# Minibinder mutations against a DUF1877 domain-containing protein

The target is a DUF1877 domain-containing protein from Pseudomonadota.

Target sequence: MSMTLWLNIRDDETYESNGEDHSAVFYLQEPLDALADKLNVTPLSAFYDDTDVRYNMDETGEFDDAEEGWPASAANWFPAEAVLSSVSVILDHLQTNPEALTTTDGWKQEDVIEDLTDFKSELERAAAQSKTVHLCIVM

Starting binder: PPDEVSPDLVRELLAYLEENSPPDDELDQLMIEVMREYLADPGDPDARRRVRYAAFFVLARLAQ

Modelled complex:
């Protein structure tokens, strides 16, 4: 079992999630943040949201009134265009520079490319509709 | 997530959080509370459920 990132797309007080795991991006956060800094774009970790983790640890009743999990207003949301901008720059760099990421035994640059390609596809659709999104931290 | 989170592991992770977390980091402070609640009553099913999430999240961050 591992932590992962799901892309959520906000719909008023709810959100849509395709439930696809993007664990390589999560576990390679440190080299990806260093790369974002080198490329002068917002790091992907700036778009993470911890609401789902907090919801599952809630002992205070903060989410007692929620119908199905947590409401969209409890989370942070970002313009899909902003996230798409960082994803696109980072993805293009990784596709043209095969040794750009220092990786670990568990995850490779190709795994990140796969994850970012999937993010980019969904972000393009969300950005075309001027929607807000976040990268949801999920178990 | 696995059900196997021991009090010894939780004490270790709590000590790590207490030494490394800023007092204004809301998520870290929540995890500290969750770990303290579990250690005070390890038989409580809700405390066990919440501490499992907290423990795995801290372990995942350490693996980043």
């Amino acid at each position: 079992m591992s932590m992962t990132l799901w892309l959520n797309i906000r719909d008023d007080e709810t959100y849509e999630s395709n439930g696809e795991d993007h664990s390589a991006v999560f576990y390679l956060q440190e080299p990806l943040d260093a790369l974002a800094d080198k490329l002068n774009v917002t790091p992907l970790s700036a778009f993470y949201d911890d609401t789902d983790v907090r919801y599952n640890m809630d002992e205070t009743g903060e989410f007692d009134d929620a119908e199905e999990g947590w409401p969209a207003s409890a989370a942070n949301w970002f313009p899909a265009e902003a996230v798409l901008s960082s994803v696109s720059v980072i993805l293009d760099h990784l596709q043209t520079n095969p040794e750009a990421l220092t990786t670990t035994d568990g995850w490779k640059q190709e795994d990140v490319i796969e994850d970012l390609t999937d993010f980019k596809s969904e972000l393009e659709r969300a950005a075309a509709q001027s929607k807000t999104v976040h990268l949801c931290i999920v178990m | 997530p696995p059900d196997e989170v021991s009090p010894d592991l939780v004490r270790e992770l709590l000590a790590y959080l207490e030494e490394n977390s800023p007092p204004d980091d809301e998520l870290d402070q929540l995890m500290i509370e969750v770990m303290r609640e579990y250690l005070a009553d390890p038989g409580d099913p809700d405390a066990r459920r919440r501490v499992r999430y907290a423990a795995f999240f801290v372990l995942a961050r350490l693996a980043q």

All structures and outcomes here are computed predictions, untested by experiment.

## R50D/A63Y

R50D/A63Y ranks far lower than the starting design, which remains the parent (the best design so far). In binder helix 3, Arg50 lies against target Met57, Asp58 and Glu59, and Ala63 against target Tyr27. The variant has no reliable placement; an aspartate beside two acidic residues may be repelled.

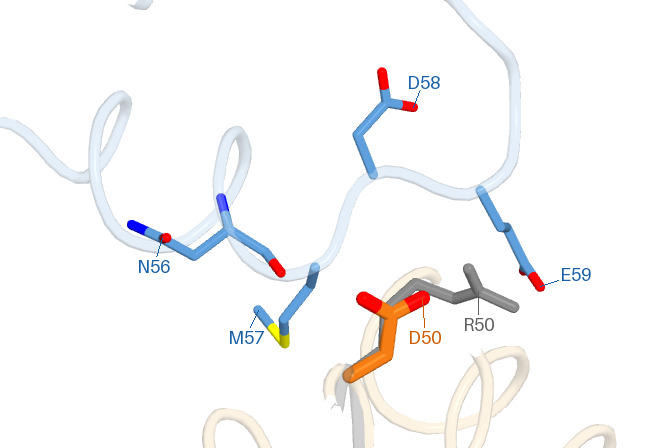
R50D overlaid on the parent's pose, with the old side chain gray, the new one orange and target Asn56, Met57, Asp58 and Glu59 blue. These views use one predicted model apiece and draw its polar contacts as dashes; the text counts only contacts that most of the models share.

## R50M/A54V

R50M/A54V is predicted to bind far worse. It removes binder Arg50's positive charge and enlarges binder Ala54, which only grazes target Met57. Lost attraction or crowding could be responsible, but the variant's position is too uncertain to tell.

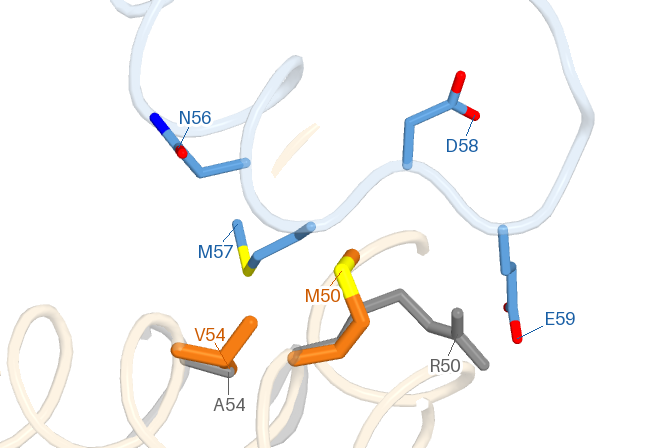
R50M/A54V on the parent's pose, beside target Met57, Asp58 and Glu59.

## F57P/A60V

Predicted affinity falls sharply with F57P/A60V. Binder Phe57 touches target Met3, Val53 and Ile137, whereas proline reaches Met3 and Met139. Binder Val60 keeps alanine's partners, target Met3 and Tyr27. Among other losses, binder Tyr53 no longer hydrogen-bonds to target Asn56, perhaps because proline distorts helix 3.

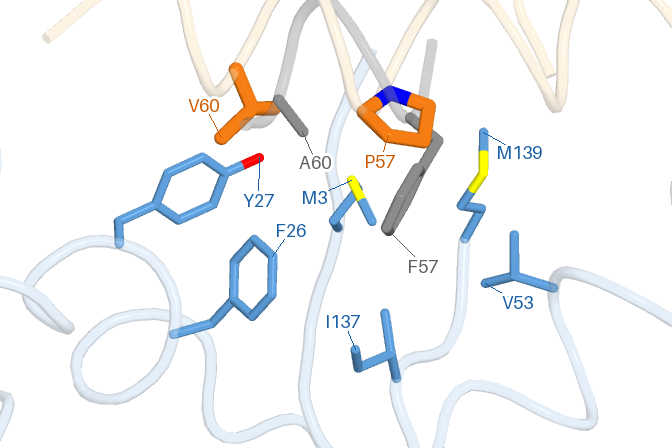
F57P/A60V with target Met3, Tyr27, Val53, Ile137 and Met139.

## E37A/F57M

E37A/F57M ranks higher and becomes the parent. In helix 2, binder Glu37 sits near target Glu59, so alanine plausibly relieves repulsion. Binder Met57 keeps only target Ile137 of phenylalanine's partners, while binder Val34 and Tyr53 gain contact with target Met57. Either mutation could supply the benefit.

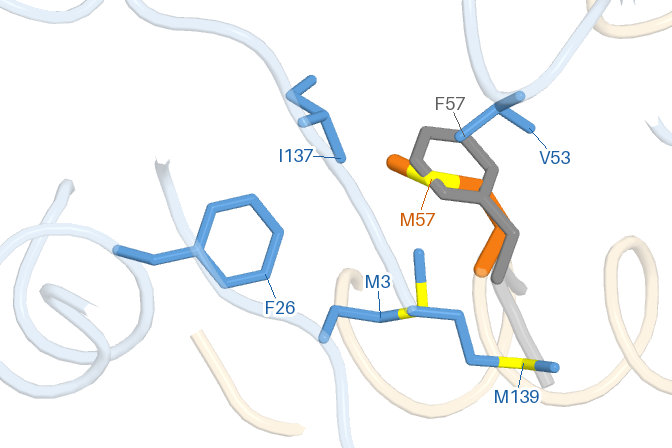
F57M with target Met3, Val53 and Ile137.

## L27Q/F56L

L27Q/F56L ranks far worse. In the parent, Leu27 of helix 2 rests against target Asp50 and Arg54, and Phe56 of helix 3 against target Met1 and Met139. The variant cannot be placed reliably; a more polar residue at one site and a smaller one at the other may weaken packing.

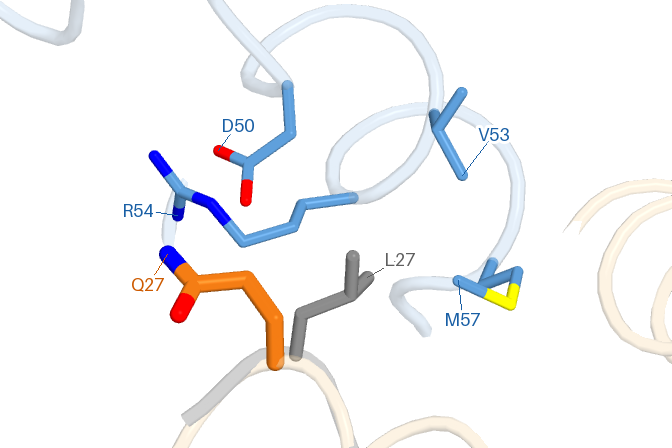
L27Q on the parent's pose, near target Asp50 and Arg54.

## L27H/R50L/A60W

With L27H/R50L/A60W, predicted affinity falls steeply. The binder gives up Leu27's greasy side chain and Arg50's charge, and tryptophan may be too large where its Ala60 meets target Met3, Phe26 and Tyr27. No dependable arrangement emerges.

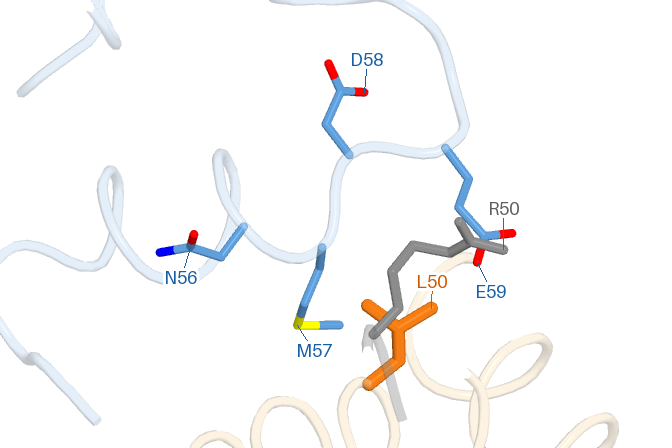
R50L with target Met57, Asp58 and Glu59.

## L30T/R49V/M57I

L30T/R49V/M57I ranks much lower. The parent's Leu30 contacts target Arg54 and Met57, its Arg49 hydrogen-bonds to the target's Asn56 backbone, and its Met57 touches target Ile137. All three replacements are beta-branched, which could weaken the helices, though their contacts remain uncertain.

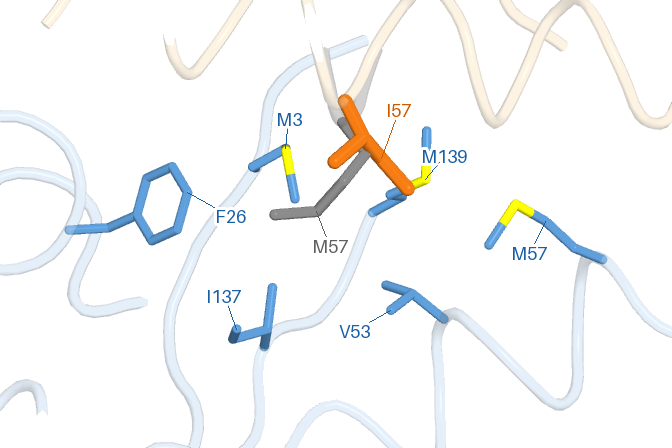
M57I with target Met3, Val53 and Ile137.

## A60M/A63V

A60M/A63V is predicted to bind much worse. Binder Met60 keeps target Phe26 and Tyr27 but loses Met3, and binder Val63 lacks alanine's contact with target Tyr27. Binder Gln64 also stops packing against target Phe26. The added bulk may push the end of helix 3 off these aromatic residues.

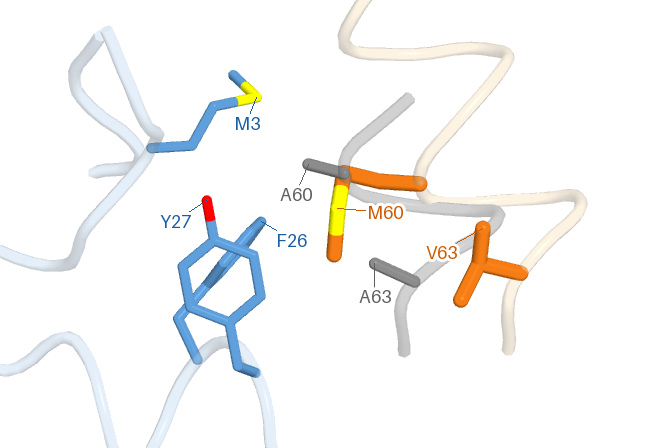
A60M/A63V with target Met3, Phe26 and Tyr27.

## L27A/R49V/Q64M

L27A/R49V/Q64M ranks far below the parent. The binder's terminal Gln64 hydrogen-bonds to target Gln29 and the Phe26 backbone, a role methionine's side chain is ill suited to. Binder Leu27 is also shortened and Arg49's hydrogen-bonding group removed. Without a trustworthy model of the complex, the cause stays open.

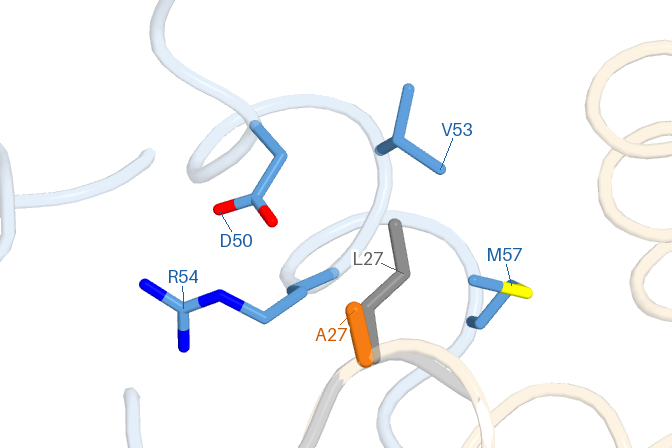
L27A on the parent's pose, near target Asp50 and Arg54.

## L30R/Y53F/Q64F

Predicted affinity falls a long way with L30R/Y53F/Q64F. Binder Arg30 gains a salt bridge to target Asp58. Binder Phe53 keeps tyrosine's packing but loses the hydrogen bond to target Asn56, and binder Phe64 merely brushes target Glu30, Thr104 and Asp105. The lost hydrogen bonds may outweigh the new charge pair.

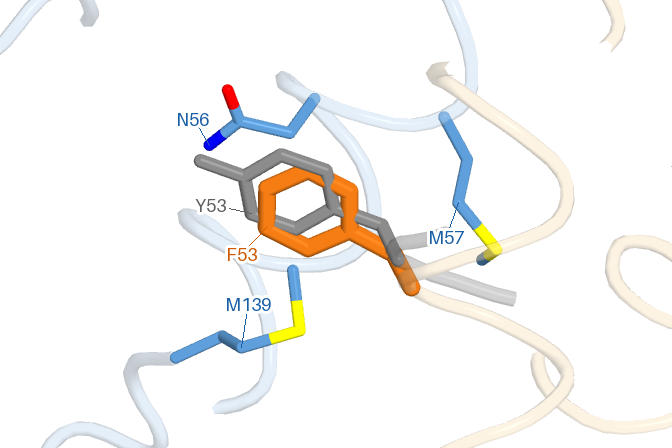
Y53F with target Asn56, Met57 and Met139.

## E33R/F56N

E33R/F56N is predicted to bind better, and both mutations are carried forward. Binder Asn56 retains phenylalanine's contacts with target Met1 and Met139, adds Met3, and hydrogen-bonds to the target's Ser2 backbone. A small amide seems to suit this accessible main chain. Binder position 33 has no stable contact before or after, although a positive charge could complement the acidic target from a distance.

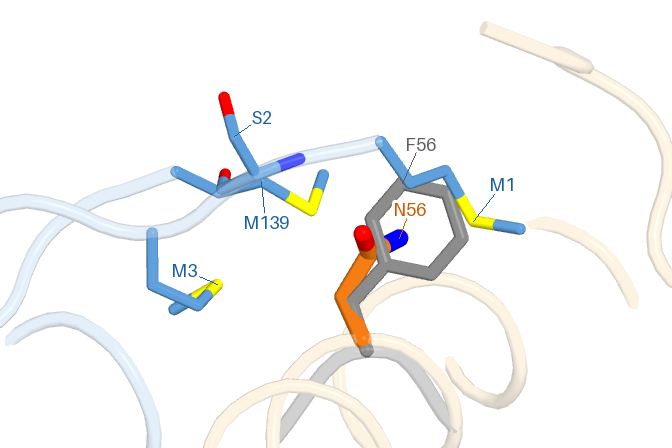
F56N with target Met1, Ser2, Met3 and Met139.

## L30F/R50P/L59A

L30F/R50P/L59A ranks much worse. Binder Leu30 and Arg50 both touch target Met57 in the parent, while binder Leu59 has no lasting target contact. Proline removes a charge and may disrupt helix 3, and phenylalanine may crowd the site. The variant's placement is unresolved.

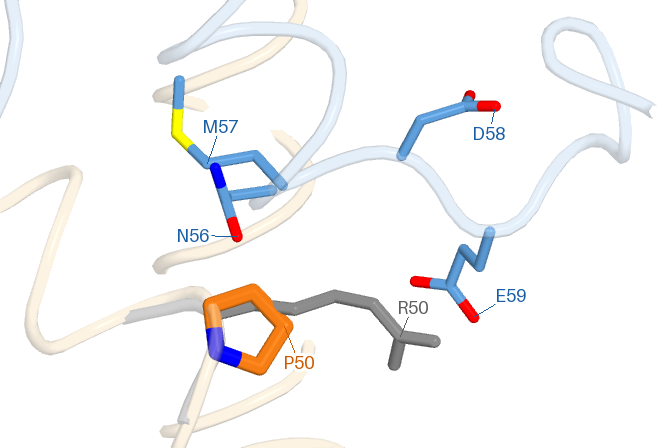
R50P on the parent's pose, beside target Met57, Asp58 and Glu59.

## M31H/Y53R

For M31H/Y53R, predicted affinity falls greatly. Binder Met31 and Tyr53 both lie against target Met57, and the tyrosine also engages target Asn56 and Met139. Polar replacements probably cover these methionines poorly, though no credible binding geometry is available to confirm it.

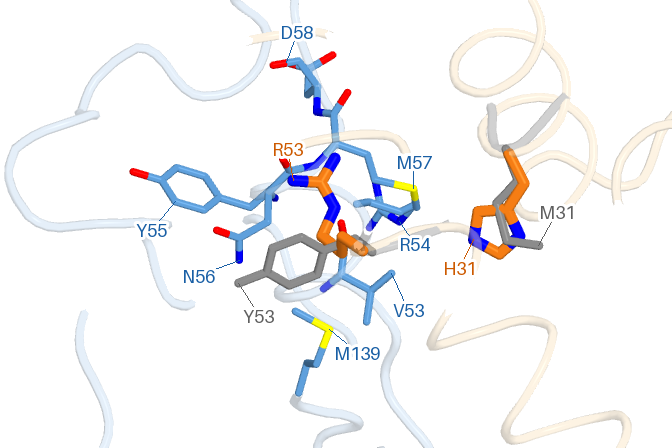
M31H/Y53R on the parent's pose, with target Asn56, Met57 and Met139.

## R50F/A60F

R50F/A60F ranks far lower. One ring replaces the binder's positive charge beside target Glu59, and the other replaces a methyl group facing target Met3, Phe26 and Tyr27. The new contacts are uncertain, but lost attraction and crowding are again plausible.

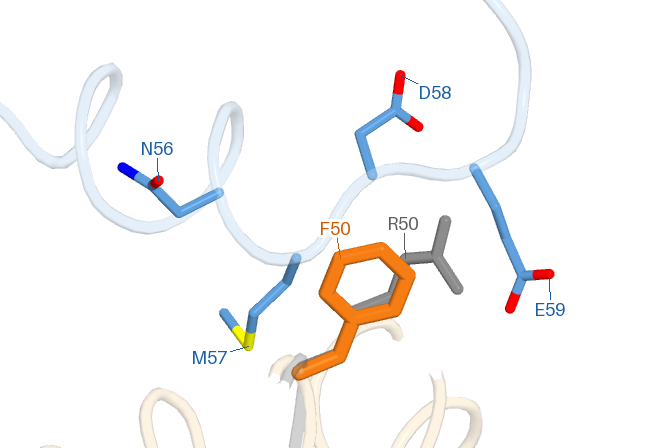
R50F on the parent's pose, beside target Met57, Asp58 and Glu59.

## L30V/A60E

L30V/A60E is predicted to bind far worse. Valine has less reach than binder Leu30 toward target Arg54 and Met57, and binder Glu60 would put a charge against target Met3, Phe26 and Tyr27. Either could explain why the variant settles into no convincing position.

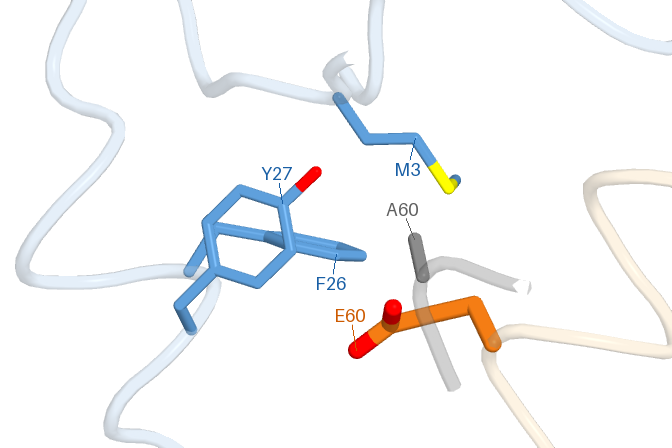
A60E with target Met3, Phe26 and Tyr27.

## Y53N/A63M

Y53N/A63M ranks much lower. Binder Asn53 hydrogen-bonds to the target's Asn56 backbone and still touches Met139, but loses the ring's packing against target Asn56 and Met57. Binder Met63 keeps target Tyr27, while binder Asn56 loses target Met139. The missing ring is a likely cost, though the mutations are not separated.

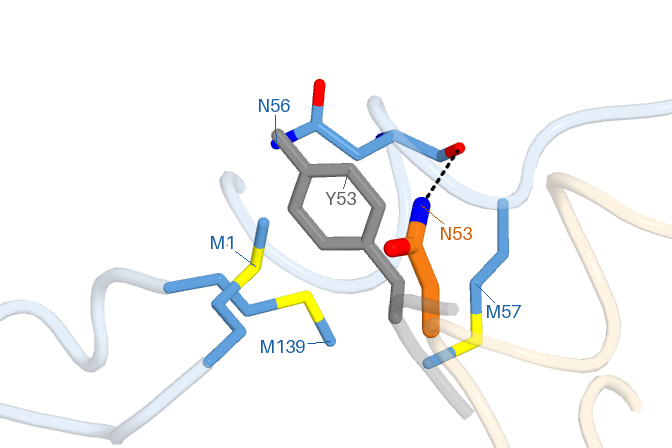
Y53N with target Asn56, Met57 and Met139.

## N56F/M57V/Q64N

Predicted affinity falls sharply with N56F/M57V/Q64N. Restoring binder Phe56 preserves packing but removes the hydrogen bond to target Ser2. Binder Val57 keeps target Val53 and loses Ile137. Binder Asn64 bonds to the backbone of target Phe26, Gln29 and Glu30, yet lacks glutamine's packing against Phe26 and Tyr27. Shorter reach at these two positions may contribute.

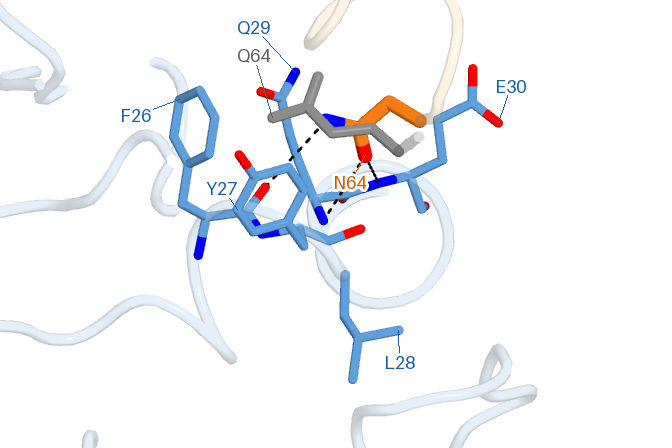
Q64N with target Phe26, Tyr27, Gln29 and Glu30.

## P1S/V10A/R52L

Predicted affinity rises with P1S/V10A/R52L, which becomes the parent. Where binder Pro1 only skims target Met1, Ser1 hydrogen-bonds to its backbone and touches target Ser2. Binder Asp3 also bonds to that backbone, and binder Tyr53 gains target Val53. Binder Leu52 contacts target Met139 as arginine does, and position 10 in helix 1 has no stable target contact. The pairing of the N-termini may explain the gain, but no mutation is isolated.

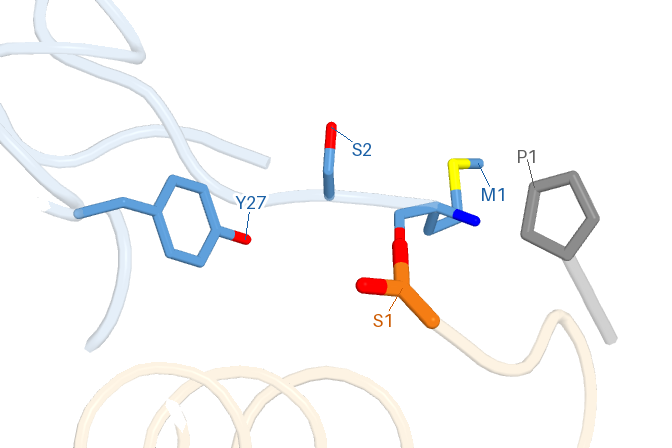
P1S with the previous binder overlaid on the new pose, near target Met1, Ser2 and Tyr27.

## V34W/N56Y/Q64F

V34W/N56Y/Q64F ranks far worse. The binder sits differently: its position 34 moves from target Met57 to Phe26, Gln29 and Glu30, and its Tyr56 hydrogen-bonds to target Asp50. Binder Phe64 loses glutamine's hydrogen bonds and only grazes target Met1. The larger aromatic side chains may not fit the parent's orientation.

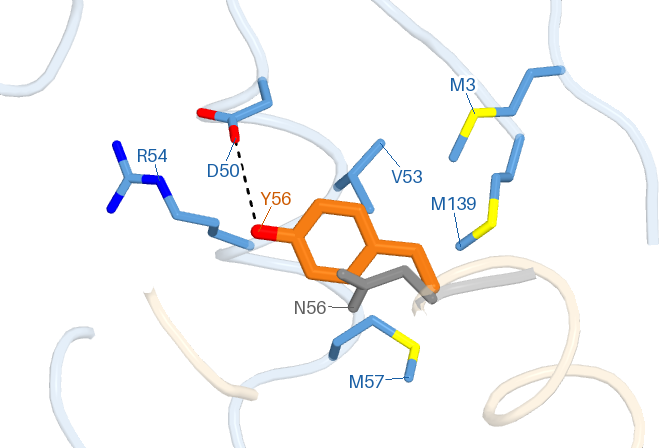
N56Y with the parent overlaid on the new pose, near target Met3, Asp50, Val53 and Met57.

## The resulting design and what the target favors

The best design carries P1S/V10A/E33R/E37A/R52L/F56N/F57M and ranks far higher than the start, with a confidently predicted interface.

Final binder: SPDEVSPDLARELLAYLEENSPPDDELDQLMIRVMRAYLADPGDPDARRRVLYAANMVLARLAQ

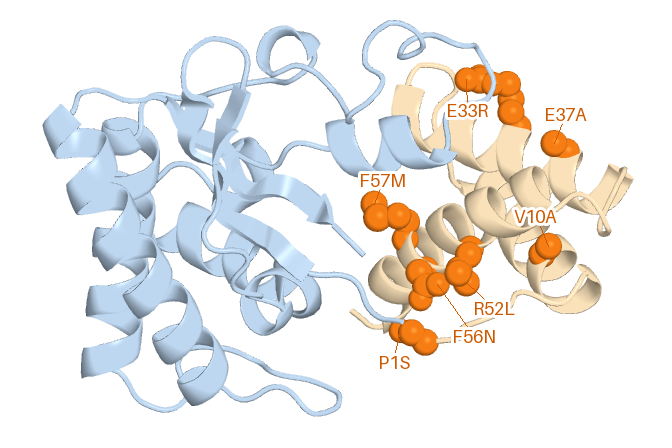
The final complex, with the target pale blue, the binder pale orange and side chains that differ from the start as orange spheres.

The predictions favor surrounding target Met57 with binder Leu30, Met31, Val34 and Tyr53, with the tyrosine also hydrogen-bonding to target Asn56. Beside target Asp58 and Glu59, they favor binder Arg50 and fewer acidic residues on helix 2. Binder Leu52, Asn56 and a flexible Met57 cover the patch formed by target Met3, Ile137 and Met139. A small binder Ala60 suits target Phe26 and Tyr27, while polar Ser1, Asp3 and Gln64 tie the binder's ends to the target's backbone.

Because every variant combines mutations, advice on single positions is inferred. The predictions disfavor proline in helix 3, bulk or charge at binder position 60, larger residues at 63, and replacing binder Leu30, Arg50, Tyr53 or Gln64. They also favor keeping binder Leu27 and Arg49, although the final contacts do not explain why.